# Fitting a nanobody to RidA

An aspartate on a short helix marks this site on the bacterial enamine deaminase RidA. In the starting nanobody, a lysine, a serine and an isoleucine from CDR3 gathered around it. Every structure and binding outcome here was computed, and none was measured.

Target: MYLAGVGAEDENAPQGTIRHLGNPYQQCKYAYDKMKRHLAKHGGTLADVVKQVVYVTDVRYQADVAKCRREEYGEGGPIPANTFLVISGLAIPGMLLEIDVTAVVSK

Starting binder: QVQLAESGGGLVQAGGSLRLSCAASGRTDSLRGMGWFRQAPGKERDFVAGIFIGNGRPYYADSVKGRFTITRDNYKNTLYLQMDSLKPEDTAVYYCKGSVFNADTYSIKHVWGQGTLVTVSS

Structure prediction before any mutation:
């Protein structure tokens, strides 16, 4: 299962609306919340994630994203392969990060 | 090589409670997650609840949220599902699932128990 471009796009608002404008930590927490709900629909959890690619629009967001990720995966446990990239921009104004996810879920 | 064995199923009246157990044995240090699935007659197997071993954080399907509680005893390598306020629609065979991560191949292997029947009478 592949989840491309999981970011802070608001599920309950018109297309292109971003939650938590200006707040990379909260955008990250909301992105993980959506990711976990999508995994659950396919009988999966974060335990089934094998790789992530994290895109941020500014290197200064790294600390907030790292805090968010540590909270979601826990301290000291095994974590998926992770690539972290700083890019010039994302397609939706106000989006500060996106996460691509590769997971192996149960049928 | 992880083996899972469920227990605790049975017949209970609507509104009642049951506690399921899943004992993990073998190479349990390779587990990243454990969870419960259920399959009612003529239906697909559905996710019930799961736990990520890294932070102990539980997850619940919407249909059981607030009624079921998943916990894990790390010392005994045993997963529990406390089922309260049971309804006839909770009737199913409940399966324990383990997620085993192989860091050398970046792959997940799923292991399943044999299942335990829960029947909720009205």
């Amino acid at each position: 299962m592949y989840l491309a471009g999981v970011g802070a796009e608001d599920e309950n608002a018109p297309q292109g609306t971003i939650r938590h404008l200006g707040n990379p930590y909260q955008q990250c927490k909301y992105a993980y919340d959506k990711m976990k709900r999508h995994l659950a629909k396919h009988g999966g959890t974060l335990a089934d994630v094998v790789k992530q690619v994290v895109y941020v629009t500014d290197v200064r967001y790294q600390a907030d994203v790292a805090k968010c990720r540590r909270e979601e995966y826990g301290e000291g446990g095994p974590i998926p392969a992770n690539t972290f990239l700083v890019i010039s921009g994302l397609a939706i104004p106000g989006m500060l990060l996106e996460i691509d996810v590769t997971a192996v879920v149960s049928k | 090589q992880v083996q899972l064995a469920e227990s605790g199923g049975g017949l209970v009246q609507a509104g009642g409670s049951l506690r399921l157990s899943c004992a993990a044995s073998g190479r349990t240090d390779s587990l990243r997650g454990m969870g419960w699935f259920r399959q009612a007659p003529g239906k697909e197997r559905d996710f019930v609840a799961g736990i990520f071993i890294g932070n102990g954080r539980p997850y619940y399907a919407d249909s059981v949220k607030g009624r079921f509680t998943i916990t894990r005893d790390n010392y005994k390598n045993t997963l529990y599902l406390q089922m309260d306020s049971l309804k006839p629609e909770d009737t199913a065979v409940y399966y324990c699932k383990g997620s085993v991560f192989n860091a050398d191949t970046y792959s997940i292997k799923h292991v399943w128990g044999q299942g335990t029947l829960v029947t909720v009478s009205s």

Numbering is sequential along each chain, with no antibody scheme. Substitutions always belong to the binder and were made on the current lead, the best design so far.

1. The first design was G50N/F52M, in CDR2. G50 grazed target T45, while F52 lay against target L46, A47 and Y73. The variant was expected to bind more tightly and became the current lead. N50 now rested on T45, and M52 kept the same hydrophobic patch. Filling a gap or gaining a flexible side chain may have helped.

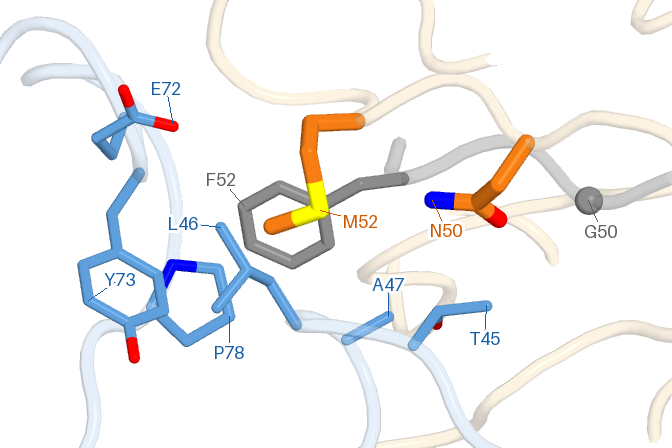
G50N/F52M near target T45, L46, A47 and Y73, with old side chains gray, new ones orange and target residues blue. The close-ups each come from a single predicted structure, whose polar contacts are dashed; the text follows the consensus of the predictions, so the two can differ.

2. In N55T/Y59M, N55 had hydrogen-bonded to the target's E71 backbone, and Y59 had leaned on target K36. The predicted interaction suffered badly. T55 only brushed its surroundings, and M59 touched target A40 instead. Losing the bond, the ring or both could explain it.

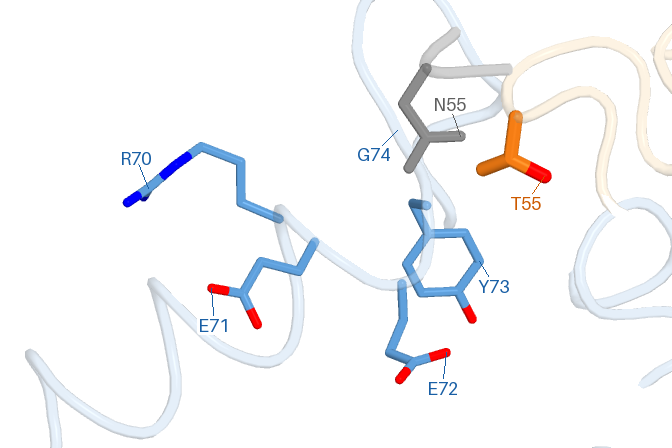
N55T beside target E71, E72, Y73 and G74.

3. R32L/G33M altered CDR1. R32 had hydrogen-bonded to the backbone of target V49 and P78, while G33 skimmed target A47. Predicted affinity fell sharply, and no reliable complex emerged. Leucine's side chain cannot make those bonds, and methionine may have crowded the surface.

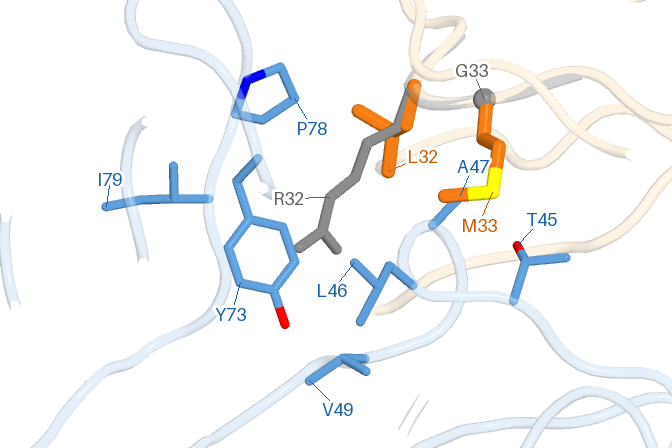
R32L/G33M laid onto the earlier pose, near target A47, V49 and P78.

4. Next came M52H/I108P. M52 covered the target's L46 patch, and I108 touched target D48, V50 and V104. The computed verdict was a heavy loss, with the binder's placement uncertain. Histidine may have been too polar, or proline may have distorted CDR3.

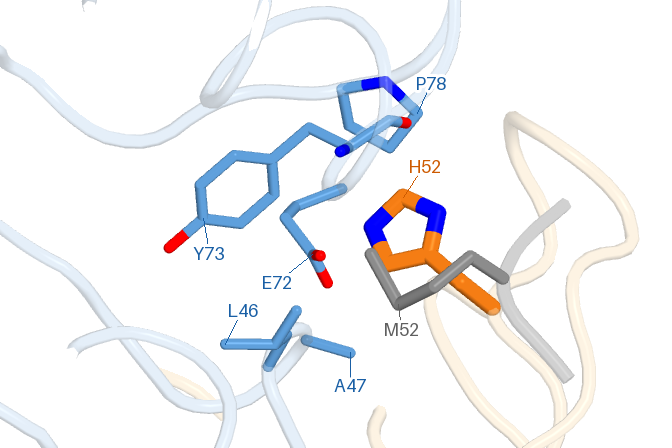
M52H facing target L46, A47 and Y73.

5. R32Y changed only the arginine that bonded to the target backbone and lay along target A47 and I79. The complex was predicted to be far less stable, with no trustworthy arrangement. This isolated R32's importance: tyrosine probably could not reproduce its reach and hydrogen bonding.

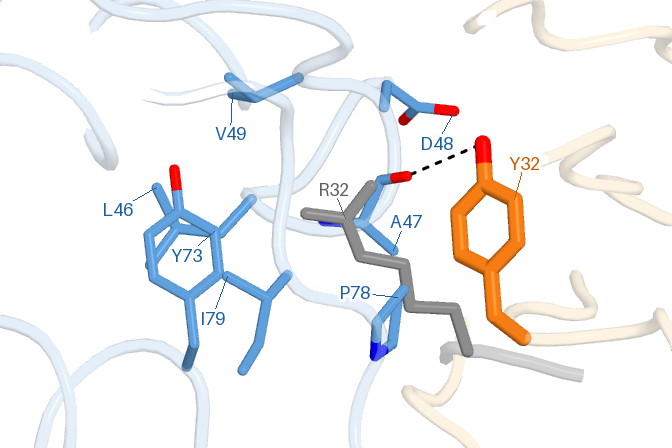
R32Y near target A47, V49, P78 and I79.

6. R57K/I108V shortened two side chains. R57 had bonded to the target's E71 backbone, close to positively charged target K29, and I108 had touched target D48, V50 and V104. Tighter binding was predicted, making this the current lead. K57 formed a salt bridge with target E72, though like charges remained nearby, and V108 kept D48 and V50. The bridge may have helped, but neither substitution was tried alone.

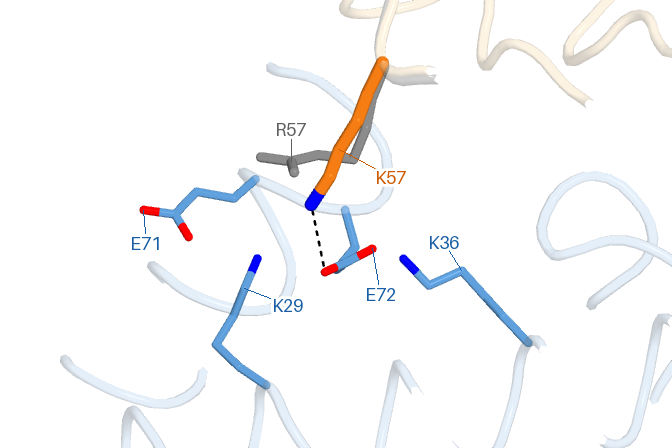
R57K among target K29, K36, E71 and E72.

7. S99R replaced a serine that touched target A47 and hydrogen-bonded to target D48. The modelled interaction suffered severely, leaving no dependable pose. Arginine complements aspartate in charge, but there was probably too little room for it.

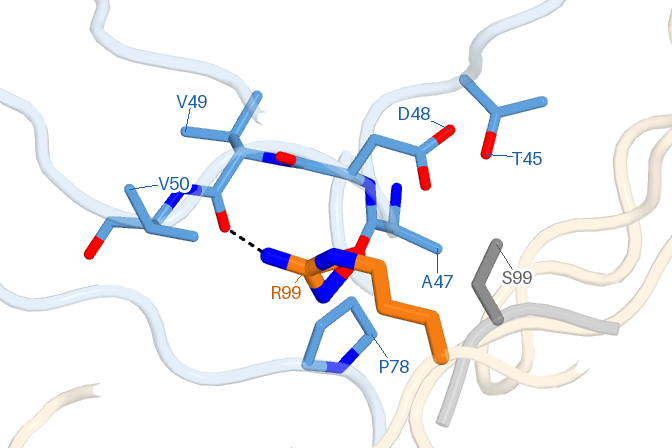
S99R beside target A47 and D48.

8. S107R changed a serine that only grazed target V50. Predicted affinity held about steady, and the current lead stayed. Arginine made equally little contact, suggesting a position at the interface's edge.

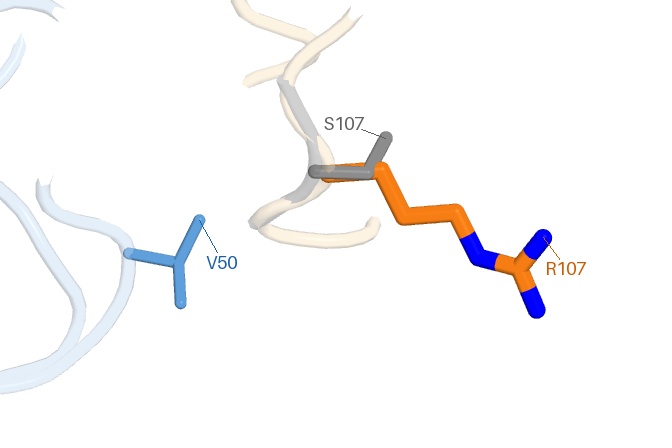
S107R near target V50.

9. M52N/V108I changed the methionine on target L46, A47 and Y73 and the valine on target D48 and V50. The prediction was a large loss, without a credible complex. Isoleucine had served at 108 in earlier leads, so the likelier cause was polar asparagine facing a hydrophobic patch.

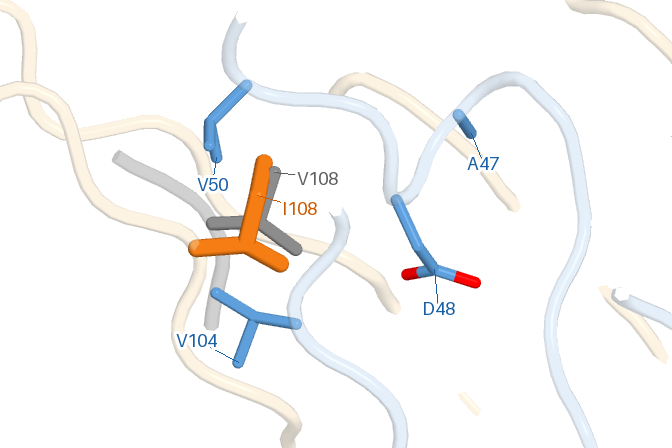
V108I near target D48, V50 and V104.

10. K97R replaced a lysine that formed a salt bridge with target D48 and bonded to the target's G43 backbone. The complex was predicted to be more stable, and this became the current lead. R97 kept both interactions and also reached the backbone of target S106. Its broad guanidinium group probably bridged partners that lysine could not span.

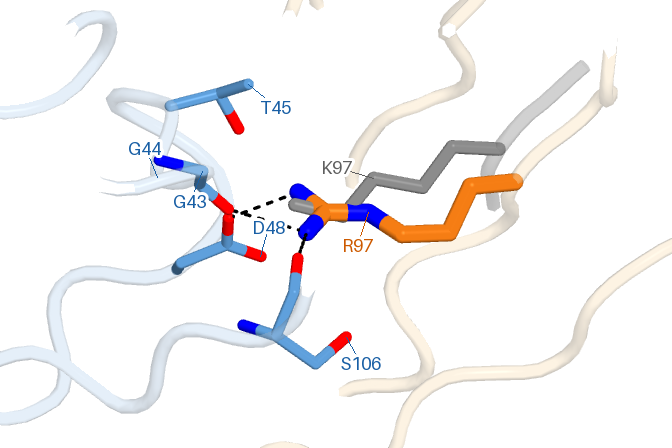
K97R among target G43, D48 and S106.

11. In R32I/Y106W, R32 had bonded to the target's V49 backbone, and Y106 had rested on target P80 and A81. Much weaker binding was expected, and no convincing pose appeared. Losing arginine's hydrogen bonding was a plausible cause, though tryptophan could have contributed.

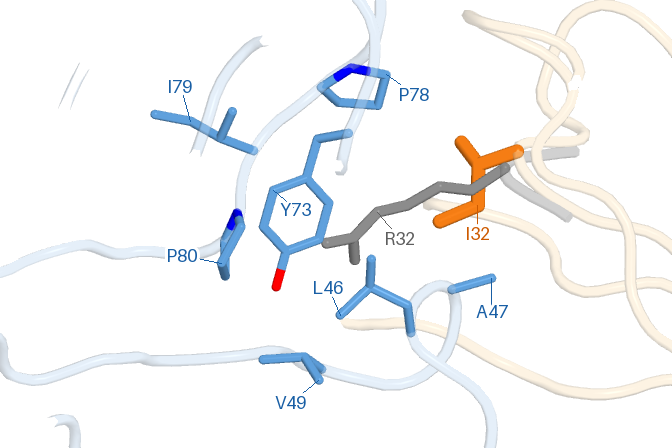
R32I laid onto the earlier pose, near target A47, V49 and P78.

12. N50S/Y106W changed the residues touching target T45 and target P80 and A81, respectively. The predicted interaction suffered, though less drastically. Both replacements kept those partners, so the contacts offered little explanation. Tryptophan did allow a pose here, pointing back to R32I for the previous collapse.

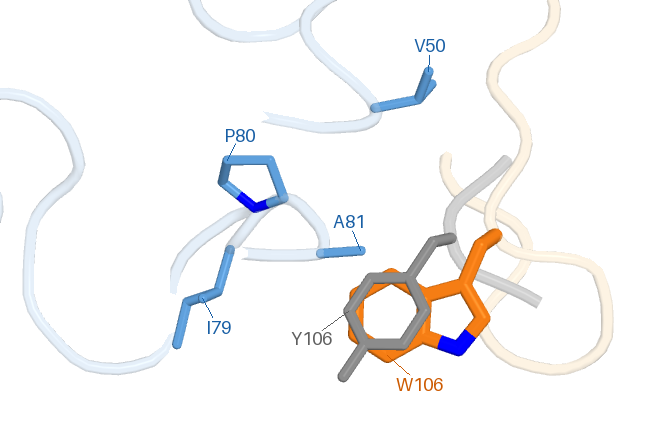
Y106W against target P80 and A81.

13. R32E/N50S changed the arginine at the target's V49 backbone and the asparagine on target T45. Predicted affinity dropped steeply, and the binder could not be placed reliably. Since S50 had permitted a pose before, glutamate was the likelier culprit: it cannot donate hydrogen bonds to backbone carbonyls.

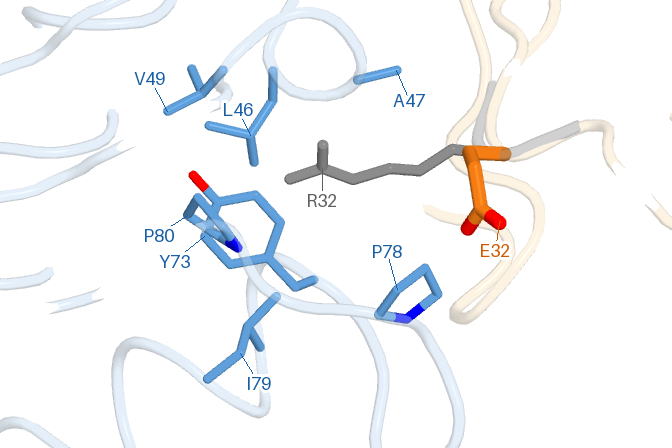
R32E laid onto the earlier pose, near target A47, V49 and P78.

14. In N55Y/Y59E, N55 had bonded to the backbone of target E71 and E72, and Y59 had lain against target K36 and R37. The computed result was a large loss. Y55 merely skimmed target G74, while E59 bonded to the target's L46 backbone. Binder salt bridges to target E72 and K107 also vanished. As in design 2, the amide, the ring or both were probably missed.

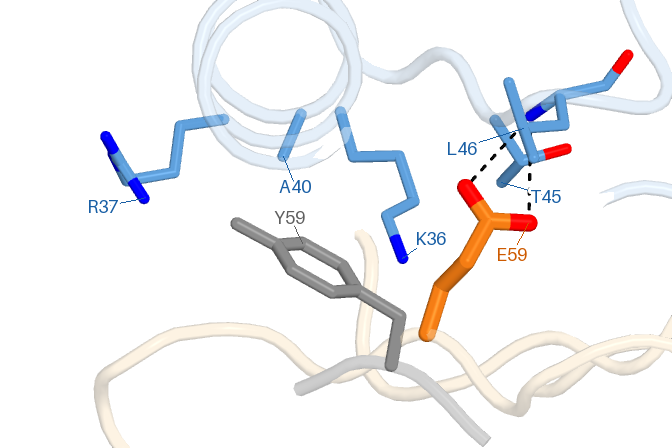
Y59E near target K36, R37, T45 and L46.

15. S107T revisited the serine just within reach of target V50. The complex was predicted to be about as stable as before, so the current lead remained. Threonine hardly engaged V50 either, again suggesting a peripheral position.

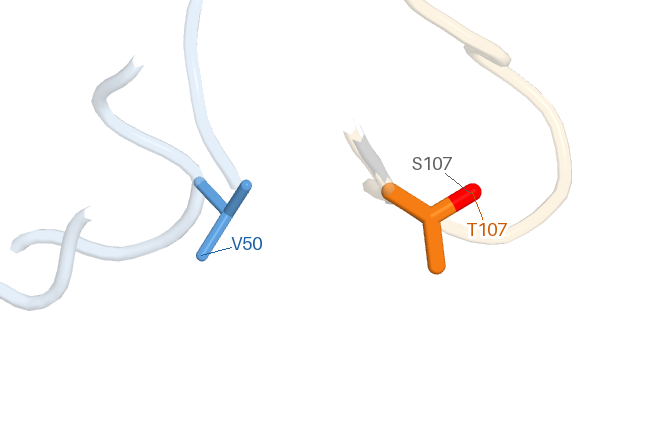
S107T near target V50.

16. M52I/S99H changed the methionine on the target's L46 patch and the serine bonded to target D48. Far weaker binding was expected, with no well-defined complex. Histidine may have crowded position 99, as arginine seemed to, or branched isoleucine may have fitted poorly.

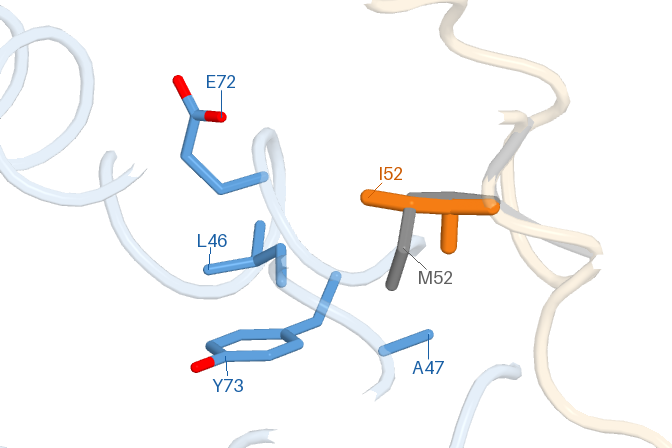
M52I laid onto the earlier pose, facing target L46, A47 and Y73.

17. In G54P/Y59F, G54 had hovered by the target's Y73–G77 loop, and Y59 had lain against target K36 and R37. The predicted interaction benefited, and this became the current lead. P54 settled against target G77, while F59 kept tyrosine's partners without its hydroxyl. Proline may have stiffened CDR2, although the two effects were not separated.

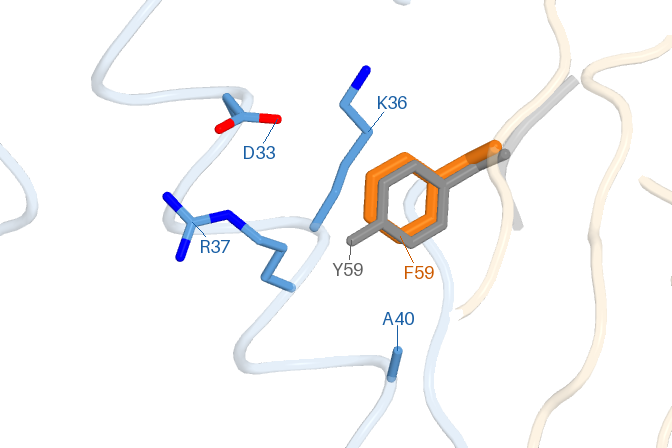
Y59F against target K36 and R37.

18. P54S/F59G replaced the proline on target G77 and the ring on target K36 and R37. Predicted affinity fell a long way. S54 bonded to the target's Y73 backbone, but G59 made no lasting contact. The new bond apparently could not compensate for the lost packing.

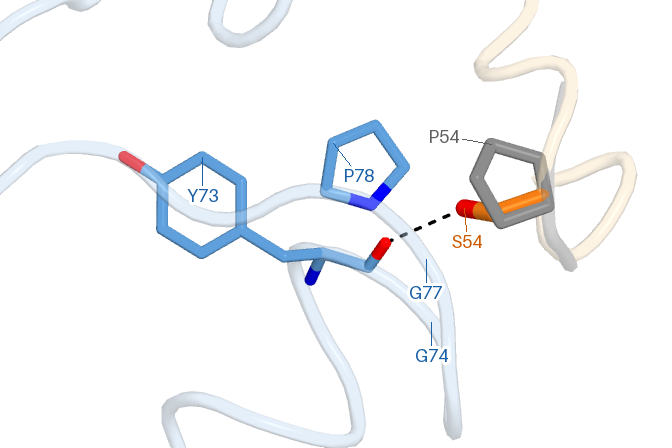
P54S beside target Y73, G74 and G77.

Design 17 was the best overall, carrying G50N/F52M/G54P/R57K/Y59F/K97R/I108V. Its modelled interface was confident, and it was predicted to bind far better than the starting nanobody.

Final binder: QVQLAESGGGLVQAGGSLRLSCAASGRTDSLRGMGWFRQAPGKERDFVANIMIPNGKPFYADSVKGRFTITRDNYKNTLYLQMDSLKPEDTAVYYCRGSVFNADTYSVKHVWGQGTLVTVSS

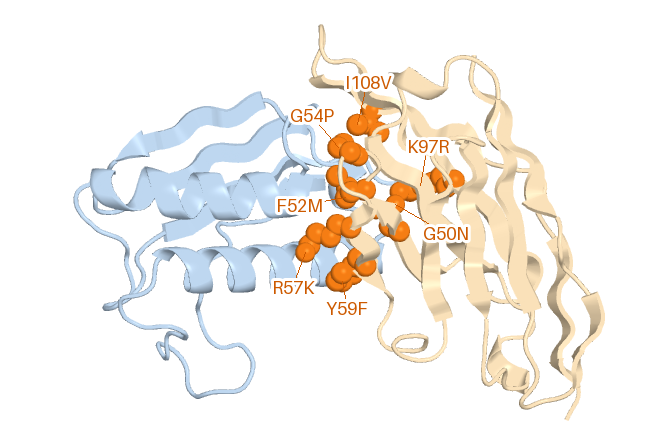
The final complex, with the target pale blue, the binder pale orange and side chains that differ from the start as orange spheres.

For this target, the predictions favor arginine at binder position 32, bonding to the backbone around target V49. They also favor surrounding target D48 with arginine at 97 and a small hydrogen-bonding serine at 99. Binder V108 and H110 completed that region, and Y106 covered target P80 and A81. Position 107 tolerated both replacements.

In CDR2, the favored combination was methionine at 52 on target L46, A47 and Y73, asparagines at 50 and 55, proline at 54, lysine at 57 and an aromatic ring at 59 against target K36 and R37. These preferences are less certain because they came from paired substitutions, and K57's salt bridge was absent from the final model.

The clearest things to avoid are replacing R32 and putting bulk at 99. More tentatively, the predictions argue against polar residues at 52 and against giving up the amide at 55 or the ring at 59.